# A nanobody against a KTSC domain-containing protein

The nanobody in this series covers a surface of strands and loops on a KTSC domain-containing protein from Bacillota. The patch offers several phenylalanines, a tyrosine and a leucine for nonpolar contact, along with positively charged lysines and backbone groups available for hydrogen bonding.

Target sequence: MKKIIGNLLYDTEKAEKIYSYRSKRKTGSFGAVNFYSWFDIDVYKTKKDNYFIYGCPSDEYKYSLKPFIEEFSEPEFKEILKKIDPDRYTEFGFDDIEEA

Starting nanobody (VHH, 120 residues): QWQLVESGGGLVQAGGSLRLSCTASGFTLSNSPAGWYRQTAGNEREWVALILFNDSIKYADSVKGRFTISRDNAKNTVYLQMNSLKPEDTAVYYCTAIASTEWGIYKNYWGQGTPVTVSS

A model of the two together, with the target as the first chain:
Amino acid sequence: MKKIIGNLLYDTEKAEKIYSYRSKRKTGSFGAVNFYSWFDIDVYKTKKDNYFIYGCPSDEYKYSLKPFIEEFSEPEFKEILKKIDPDRYTEFGFDDIEEA
Amino acid sequence: QWQLVESGGGLVQAGGSLRLSCTASGFTLSNSPAGWYRQTAGNEREWVALILFNDSIKYADSVKGRFTISRDNAKNTVYLQMNSLKPEDTAVYYCTAIASTEWGIYKNYWGQGTPVTVSS
């Protein structure tokens, strides 16, 4: 999948997929009701060390939702790893965690 | 290319009935929440009746038991049957529906509005 955001081309076929996780994201609201859906999220890193994510709806009831590409950042990736996969944090070259 | 077109508004006496219609083009309503809002002069639009995902239905308290929302998937149309109309129901009625975007979120779309006047 390709997407242009500003002056940058994000392309899942030209970047490295470095991680995958599931996330529940707000997809909108209608009246007083908020909608949330589960997405399979792939984290990509470009050759220029830029991050982005590709999200695909996990639930077939939500097939009217389209897959998306979104800008991402190293700080956001670190927060995801700390939350859901802390044992693998250093595998990505991050060395900023100190013992309490 | 996405369009919602309302019809069926007009003048009616209190206690009377009207049926509003809203036909979508450029997308299929059966996959999307759709509904009706109304607006009086000087006020914000308020929701009146909504069809949500899985065809769950909600009504505003002021219209429960009097208004019925329904969908005809073959005609790509949403209806609002308004019975036992009161002067307080006088408003411009707007059809609305949701469509997905390339950003993994839903965006709300609106019709042009159809005026309803309920005389006492």

Numbering runs sequentially along each chain and follows no antibody scheme. All structures and effects on binding are computed predictions, not measurements.

At the start, all three binder CDR loops gather around target Phe30, Val33 and Phe35. CDR1 also meets target Tyr63, while CDR3 reaches target Lys3, Ile5, Thr27, Ser64 and Leu65. Every edit is in the binder, and each design is compared with the reference, the best design so far.

## 1. N54G/I105M

Binder Asn54, in CDR2, has no stable contact with the target, while Ile105, in CDR3, rests against target Thr27. The design ranks higher and becomes the reference.

Met105 stays on Thr27, and the Gly54 backbone hydrogen-bonds to target Tyr63. Binder Asn108 gains a hydrogen bond to the backbone of target Ser29, while framework Tyr37 and Trp47 leave target Gly31. Glycine may let CDR2 turn more easily, but the two edits cannot be separated.

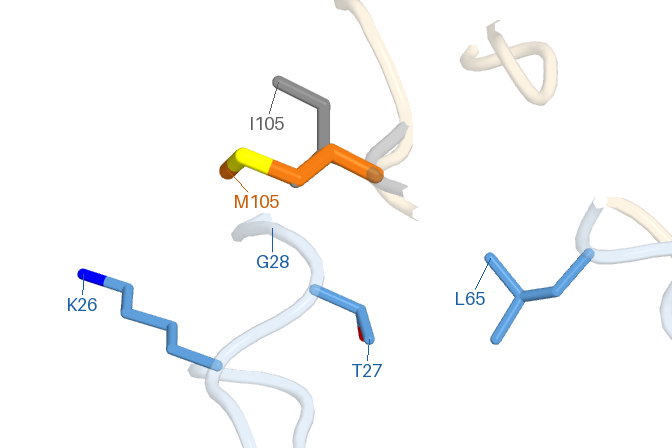
I105M near target Lys26, Thr27, Gly28 and Leu65, with the old side chain gray, the new one orange and target residues blue. Each close-up shows one of several predicted models, with close polar atoms joined by dashes; some don't hold up in repeat predictions, and the text doesn't count them.

## 2. S32L

Ser32, in the binder's CDR1, has no consistent partner on the target. With leucine here the design ranks higher, and the edit is carried forward.

Leu32 grazes target Ser64, and binder Glu102 gains a backbone hydrogen bond to target Lys3. So light a touch hardly explains the gain, though leucine may help to settle CDR1.

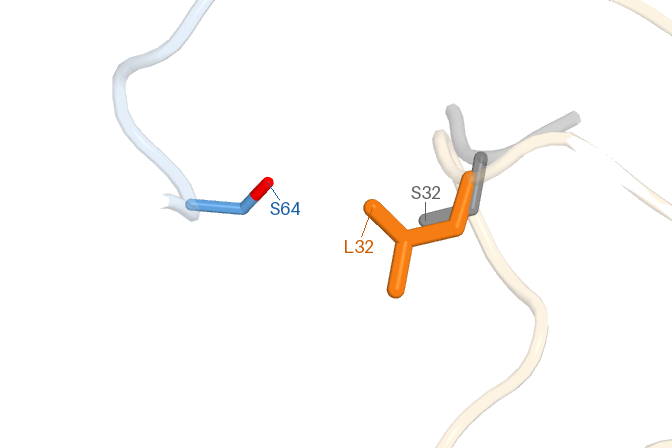
S32L beside target Ser64.

## 3. T101I

Binder Thr101, in CDR3, makes only glancing contact with target Lys66. Isoleucine ranks lower, so threonine stays.

Ile101 meets Lys66 just as lightly. Binder Gly104 gains a backbone hydrogen bond with that lysine, but Glu102 loses its bond to target Lys3 and Trp103 comes off target Ile5. The larger, nonpolar side chain may shift the loop unfavorably.

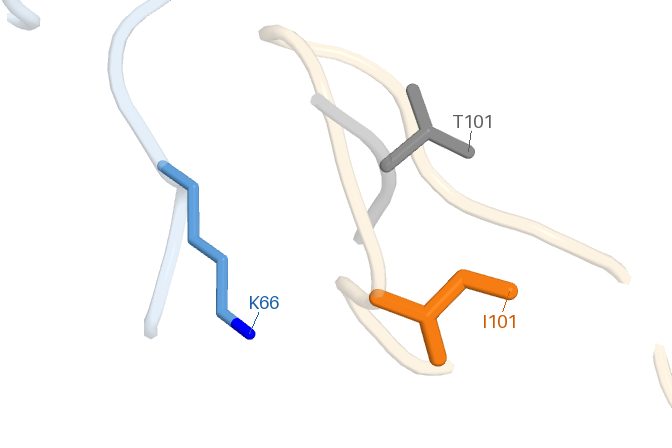
T101I beside target Lys66.

## 4. T96V/M105L

Both positions lie in CDR3, with Thr96 against target Phe30 and Met105 against target Thr27. The pair ranks lower and is dropped.

Val96 and Leu105 keep the same partners, so the contacts do not explain the result. Losing the threonine hydroxyl could matter, as could trading flexible methionine for branched leucine.

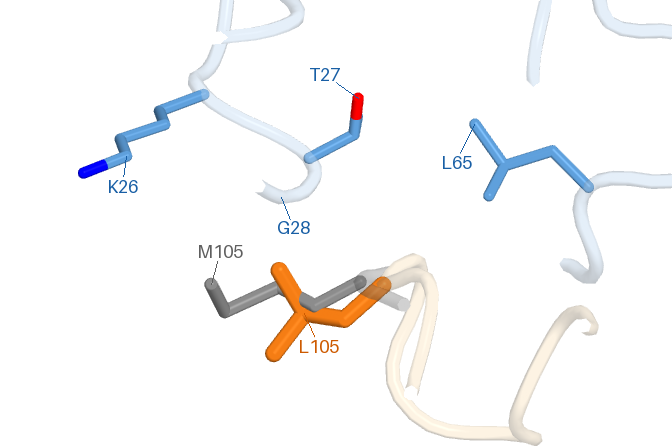
M105L with target Lys26, Thr27, Gly28 and Leu65.

## 5. F53Y/T96P

Phe53, in CDR2, lies against target Phe35, and Thr96, in CDR3, against target Phe30. This design ranks far lower, and the reference stands.

No reliable binding pose is predicted. Proline removes a backbone NH and may distort the base of CDR3, while tyrosine brings a hydroxyl to a nonpolar contact. Either could be responsible.

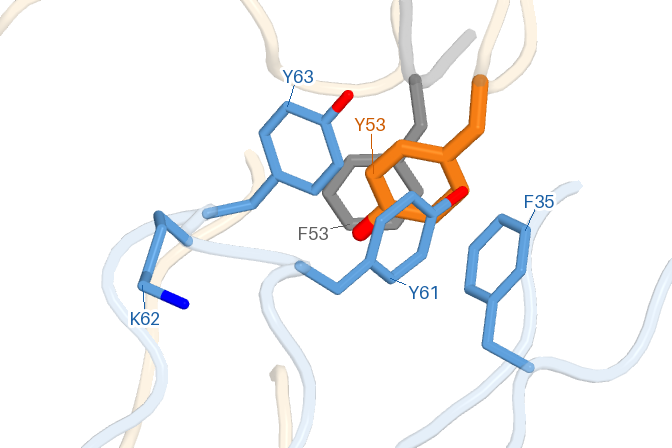
F53Y near target Phe35, Tyr61, Lys62 and Tyr63.

## 6. P33V

The ring of Pro33, in CDR1, nestles against target Phe30 and Phe35. Valine ranks far lower, and proline is retained.

This edit alone leaves the binder's placement uncertain. Valine is also small and nonpolar, so hydrophobicity is apparently not enough. Proline probably both fits the aromatic faces and holds the loop in shape.

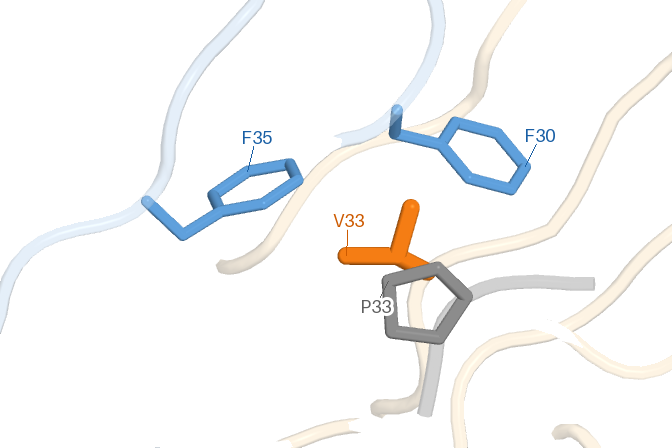
P33V with target Phe30 and Phe35.

## 7. A34V/W103S

Ala34, in CDR1, brushes target Phe30, and Trp103, in CDR3, lies across target Lys3 and Ile5. Together the edits rank lower, and neither is kept.

Val34 still only brushes Phe30. Ser103 gives up the tryptophan's contacts for a light touch on target Phe68, and binder Glu102 loses its hydrogen bond to Lys3. These losses may matter, but valine could also crowd the binder's own fold.

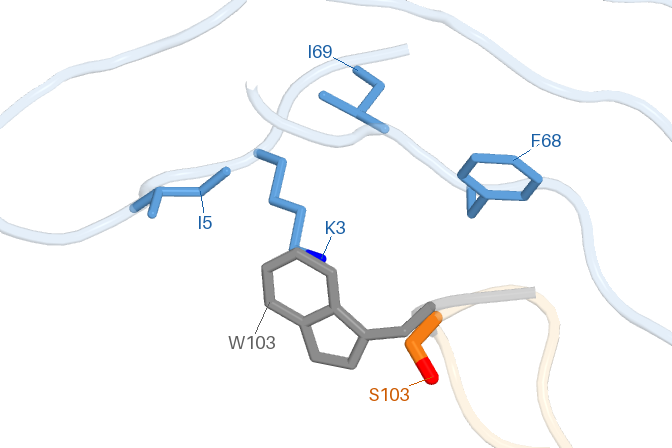
W103S near target Lys3, Ile5, Phe68 and Ile69.

## 8. G104K/Y106V

In CDR3, Gly104 sits close to target Thr27, Phe39, Leu65, Lys66 and Phe68, touching each lightly. Binder Tyr106 leans on Thr27 and Leu65 and forms a backbone-to-backbone hydrogen bond with Thr27. The design ranks far lower and is set aside.

The complex cannot be modelled with confidence. Lysine may not fit where glycine sits, and valine cannot cover as much surface as tyrosine.

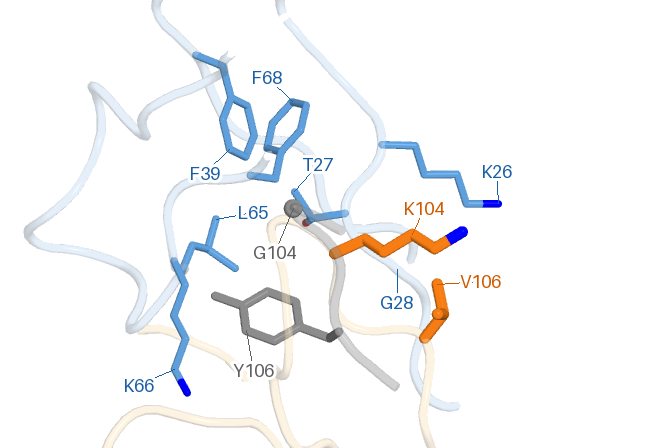
G104K/Y106V among target Thr27, Phe39, Leu65, Lys66 and Phe68.

## 9. N31G/L32S

The CDR1 neighbors Asn31 and Leu32 make faint contact with target Tyr63 and Ser64, respectively. Replacing both ranks lower, leaving the reference unchanged.

Neither new residue holds a target contact, although binder Ile98 now meets target Phe35. The result agrees with design 2, where leucine outranks serine at position 32. Any added cost of Gly31 is unknown.

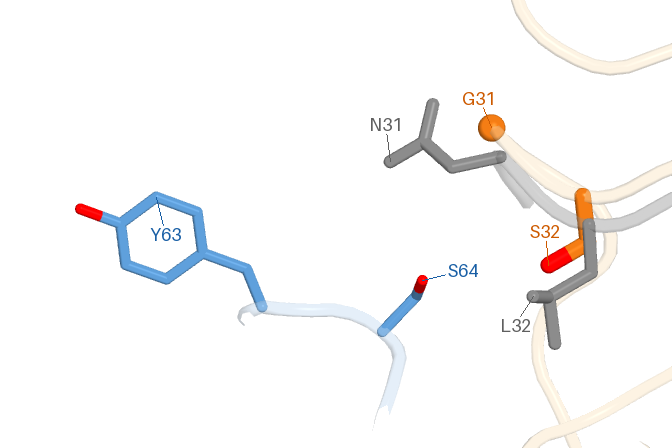
N31G/L32S beside target Tyr63 and Ser64.

## 10. G35R/I51L

Binder Gly35, in CDR1, and Ile51, in CDR2, both lie just within reach of target Phe30. The design ranks far lower and is not kept.

It has no dependable pose. Arginine in place of glycine may crowd the space that receives Phe30, although the milder I51L is not tested separately.

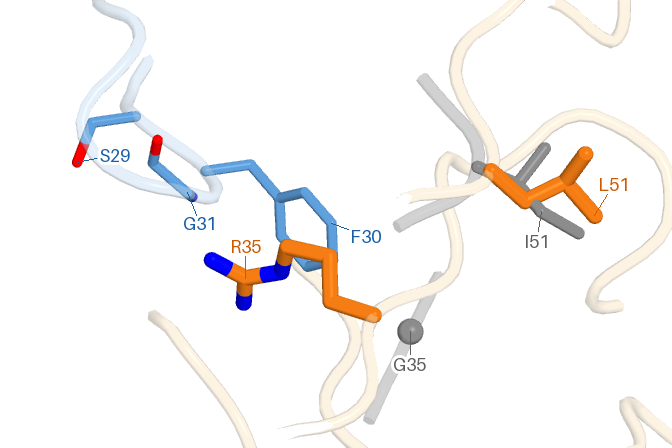
G35R/I51L laid onto the reference pose, near target Ser29, Phe30 and Gly31.

## 11. L32H/G104L

Leu32, in CDR1, grazes target Ser64, while Gly104, in CDR3, skims several target residues, including Phe39 and Phe68. The result ranks far lower, and both edits are discarded.

The prediction settles on no clear arrangement. As in design 8, a large side chain replaces Gly104, which suggests crowding, but the more polar His32 may contribute.

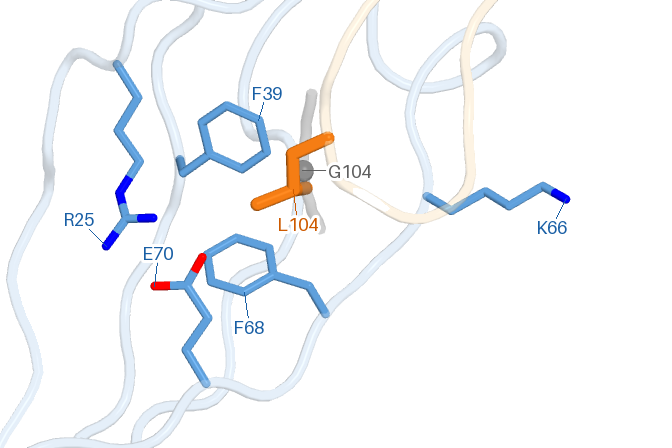
G104L among target Arg25, Phe39, Lys66, Phe68 and Glu70.

## 12. S100R/Y106F

In CDR3, Ser100 hydrogen-bonds to the backbone of target Ser64, and Tyr106 engages target Thr27 and Leu65. This pair ranks far lower, so the reference holds.

No trustworthy pose emerges. Both edits remove a hydroxyl, and arginine adds bulk and positive charge near target lysines. Any of these changes could weaken predicted binding.

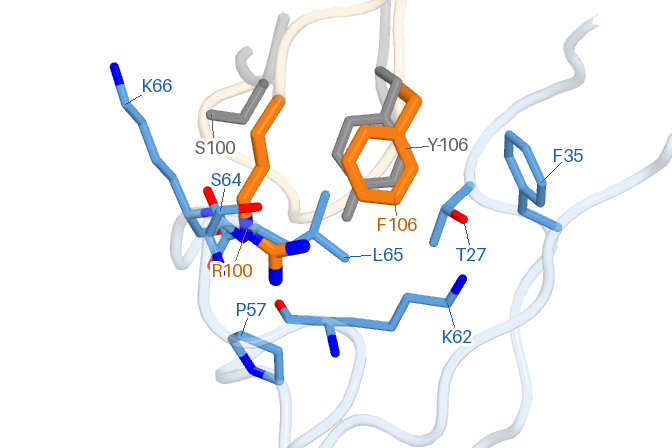
S100R/Y106F laid onto the reference pose, near target Thr27, Lys62, Ser64, Leu65 and Lys66.

## 13. E102D/W103D

Glu102, in CDR3, lies against target Lys3 and hydrogen-bonds to it through the backbone. Its neighbor Trp103 covers target Lys3 and Ile5. The double aspartate ranks higher and becomes the reference.

The new contacts are light: Asp102 approaches target Lys3, Lys66, Pro67 and Phe68, and Asp103 only Phe68. Binder Asn31 now rests on target Tyr63. Extra negative charge near the lysines may outweigh the lost tryptophan contacts, something the neutral serine of design 7 cannot offer. Neither edit can take sole credit.

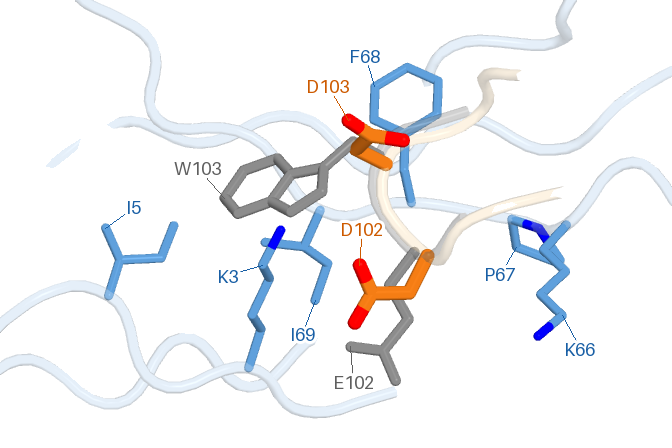
E102D/W103D near target Lys3, Ile5, Lys66, Pro67 and Phe68.

## 14. L52F

Leu52, in CDR2, sits against target Phe30. Phenylalanine ranks about level with the reference, and leucine stays.

Phe52 reaches target Val33 and Phe35 as well as Phe30. The position seems to accept either hydrophobic side chain, and broader contact does not guarantee better predicted binding.

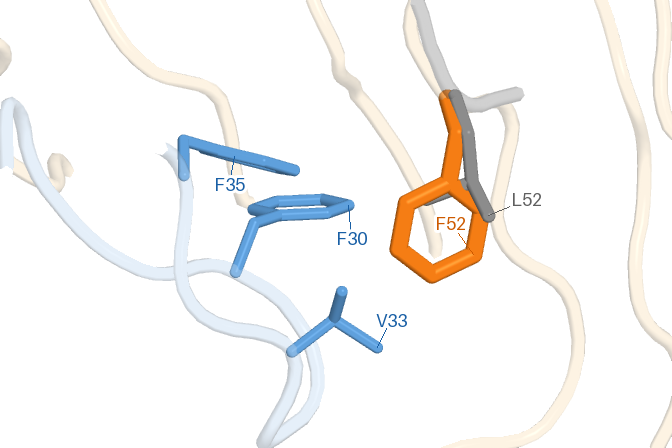
L52F with target Phe30, Val33 and Phe35.

## 15. D103F

Asp103, in CDR3, has only a marginal contact with target Phe68. The edit ranks lower and is not adopted.

Phe103 merely skims target Lys3 and Phe68, and binder Asn31 loses its close contact with target Tyr63. The ring probably buries too little surface to repay the loss of negative charge.

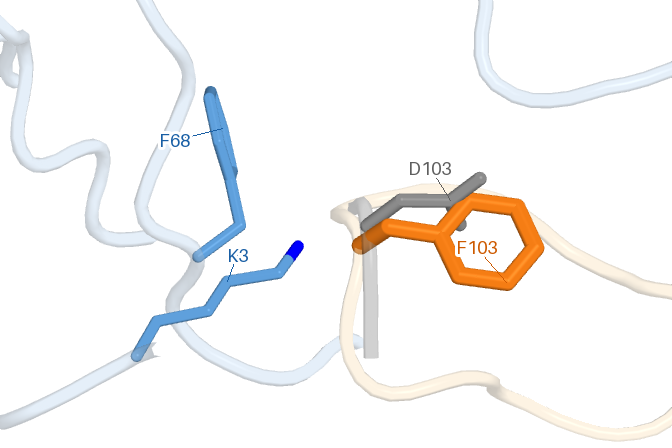
D103F beside target Lys3 and Phe68.

## 16. L50Y/D103F

Leu50, in CDR2, presses on target Phe30, while Asp103, in CDR3, brushes target Phe68. This combination ranks lower, and the reference remains.

Tyr50 keeps the Phe30 contact, and Phe103 again lightly meets target Lys3 and Phe68. Since D103F ranks lower by itself, the result says little about tyrosine, except that it does not rescue the design.

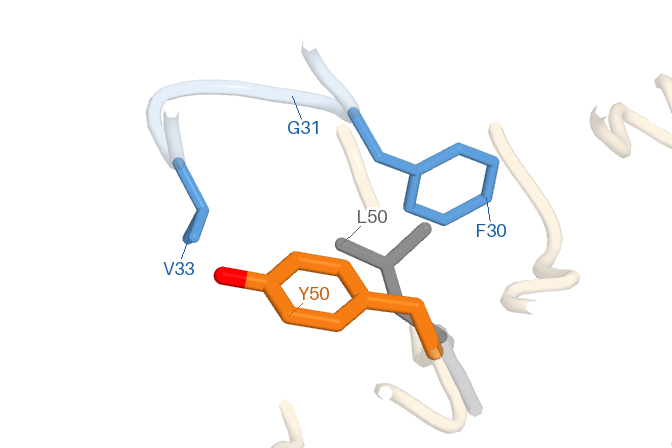
L50Y near target Phe30, Gly31 and Val33.

## 17. D103E/G104A

Each edit adds one carbon in CDR3, where Asp103 grazes target Phe68 and Gly104 lies close to target Thr27, Phe39, Leu65, Lys66 and Phe68. The design ranks far lower and is dropped.

Glu103 lightly touches target Lys3 and Phe68. Ala104 presses on Phe39 and Phe68, while binder Asn31 and Leu32 lose their hold on target Tyr63. Because glutamate preserves the charge, the alanine methyl is the likelier cause, perhaps wedging the binder out of position, but it is not isolated here.

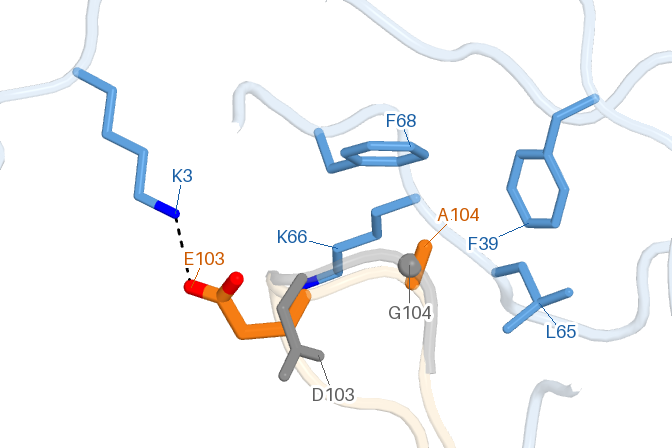
D103E/G104A among target Lys3, Phe39, Leu65, Lys66 and Phe68.

## 18. G104L

Binder Gly104, with its light contacts around target Phe39 and Phe68, now changes alone. Leucine ranks far lower, so glycine stays.

The binder can no longer be placed reliably. Every design that replaces Gly104 ranks far lower, and here that replacement is sufficient. The loop probably passes too close to the target for a side chain, or needs backbone angles that favor glycine.

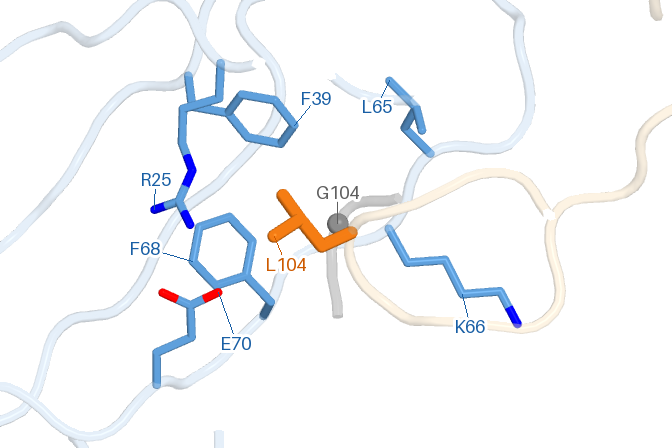
G104L near target Arg25, Phe39, Leu65, Lys66, Phe68 and Glu70.

## The best design

Design 13 is the best of the series. It carries S32L/N54G/E102D/W103D/I105M, ranks far higher than the start and has a confidently predicted interface.

Final sequence: QWQLVESGGGLVQAGGSLRLSCTASGFTLSNLPAGWYRQTAGNEREWVALILFGDSIKYADSVKGRFTISRDNAKNTVYLQMNSLKPEDTAVYYCTAIASTDDGMYKNYWGQGTPVTVSS

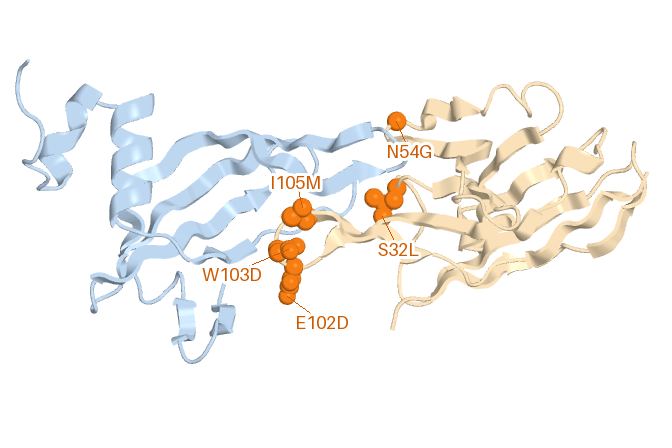
The whole final complex, with the target pale blue, the binder pale orange and side chains that differ from the start as orange spheres.

## What this target wants from a binder

The predictions favor a largely nonpolar cradle for target Phe30, formed by binder Pro33, Leu50, Leu52, Thr96 and Ile98, with Pro33 and Phe53 also covering target Phe35. Proline is strongly preferred to valine at position 33, whereas position 52 accepts leucine or phenylalanine. Binder Asn31, Leu32 and Phe53 surround target Tyr63, with leucine favored over serine at position 32.

In CDR3, the models favor polar groups that bond to the target's backbone: Ser100 to target Ser64, Tyr106 to target Thr27 and Tyr63, and Asn108 to target Ser29. Binder Met105 and Tyr106 also rest on Thr27. Methionine at 105 and glycine at 54 are supported as a pair, as are the aspartates at 102 and 103 near the target's lysines.

The predictions argue for keeping glycine at binder position 104 and avoiding isoleucine at 101 or phenylalanine at 103. They also strongly disfavor F53Y/T96P, G35R/I51L and S100R/Y106F, although the responsible edit in each pair remains unresolved.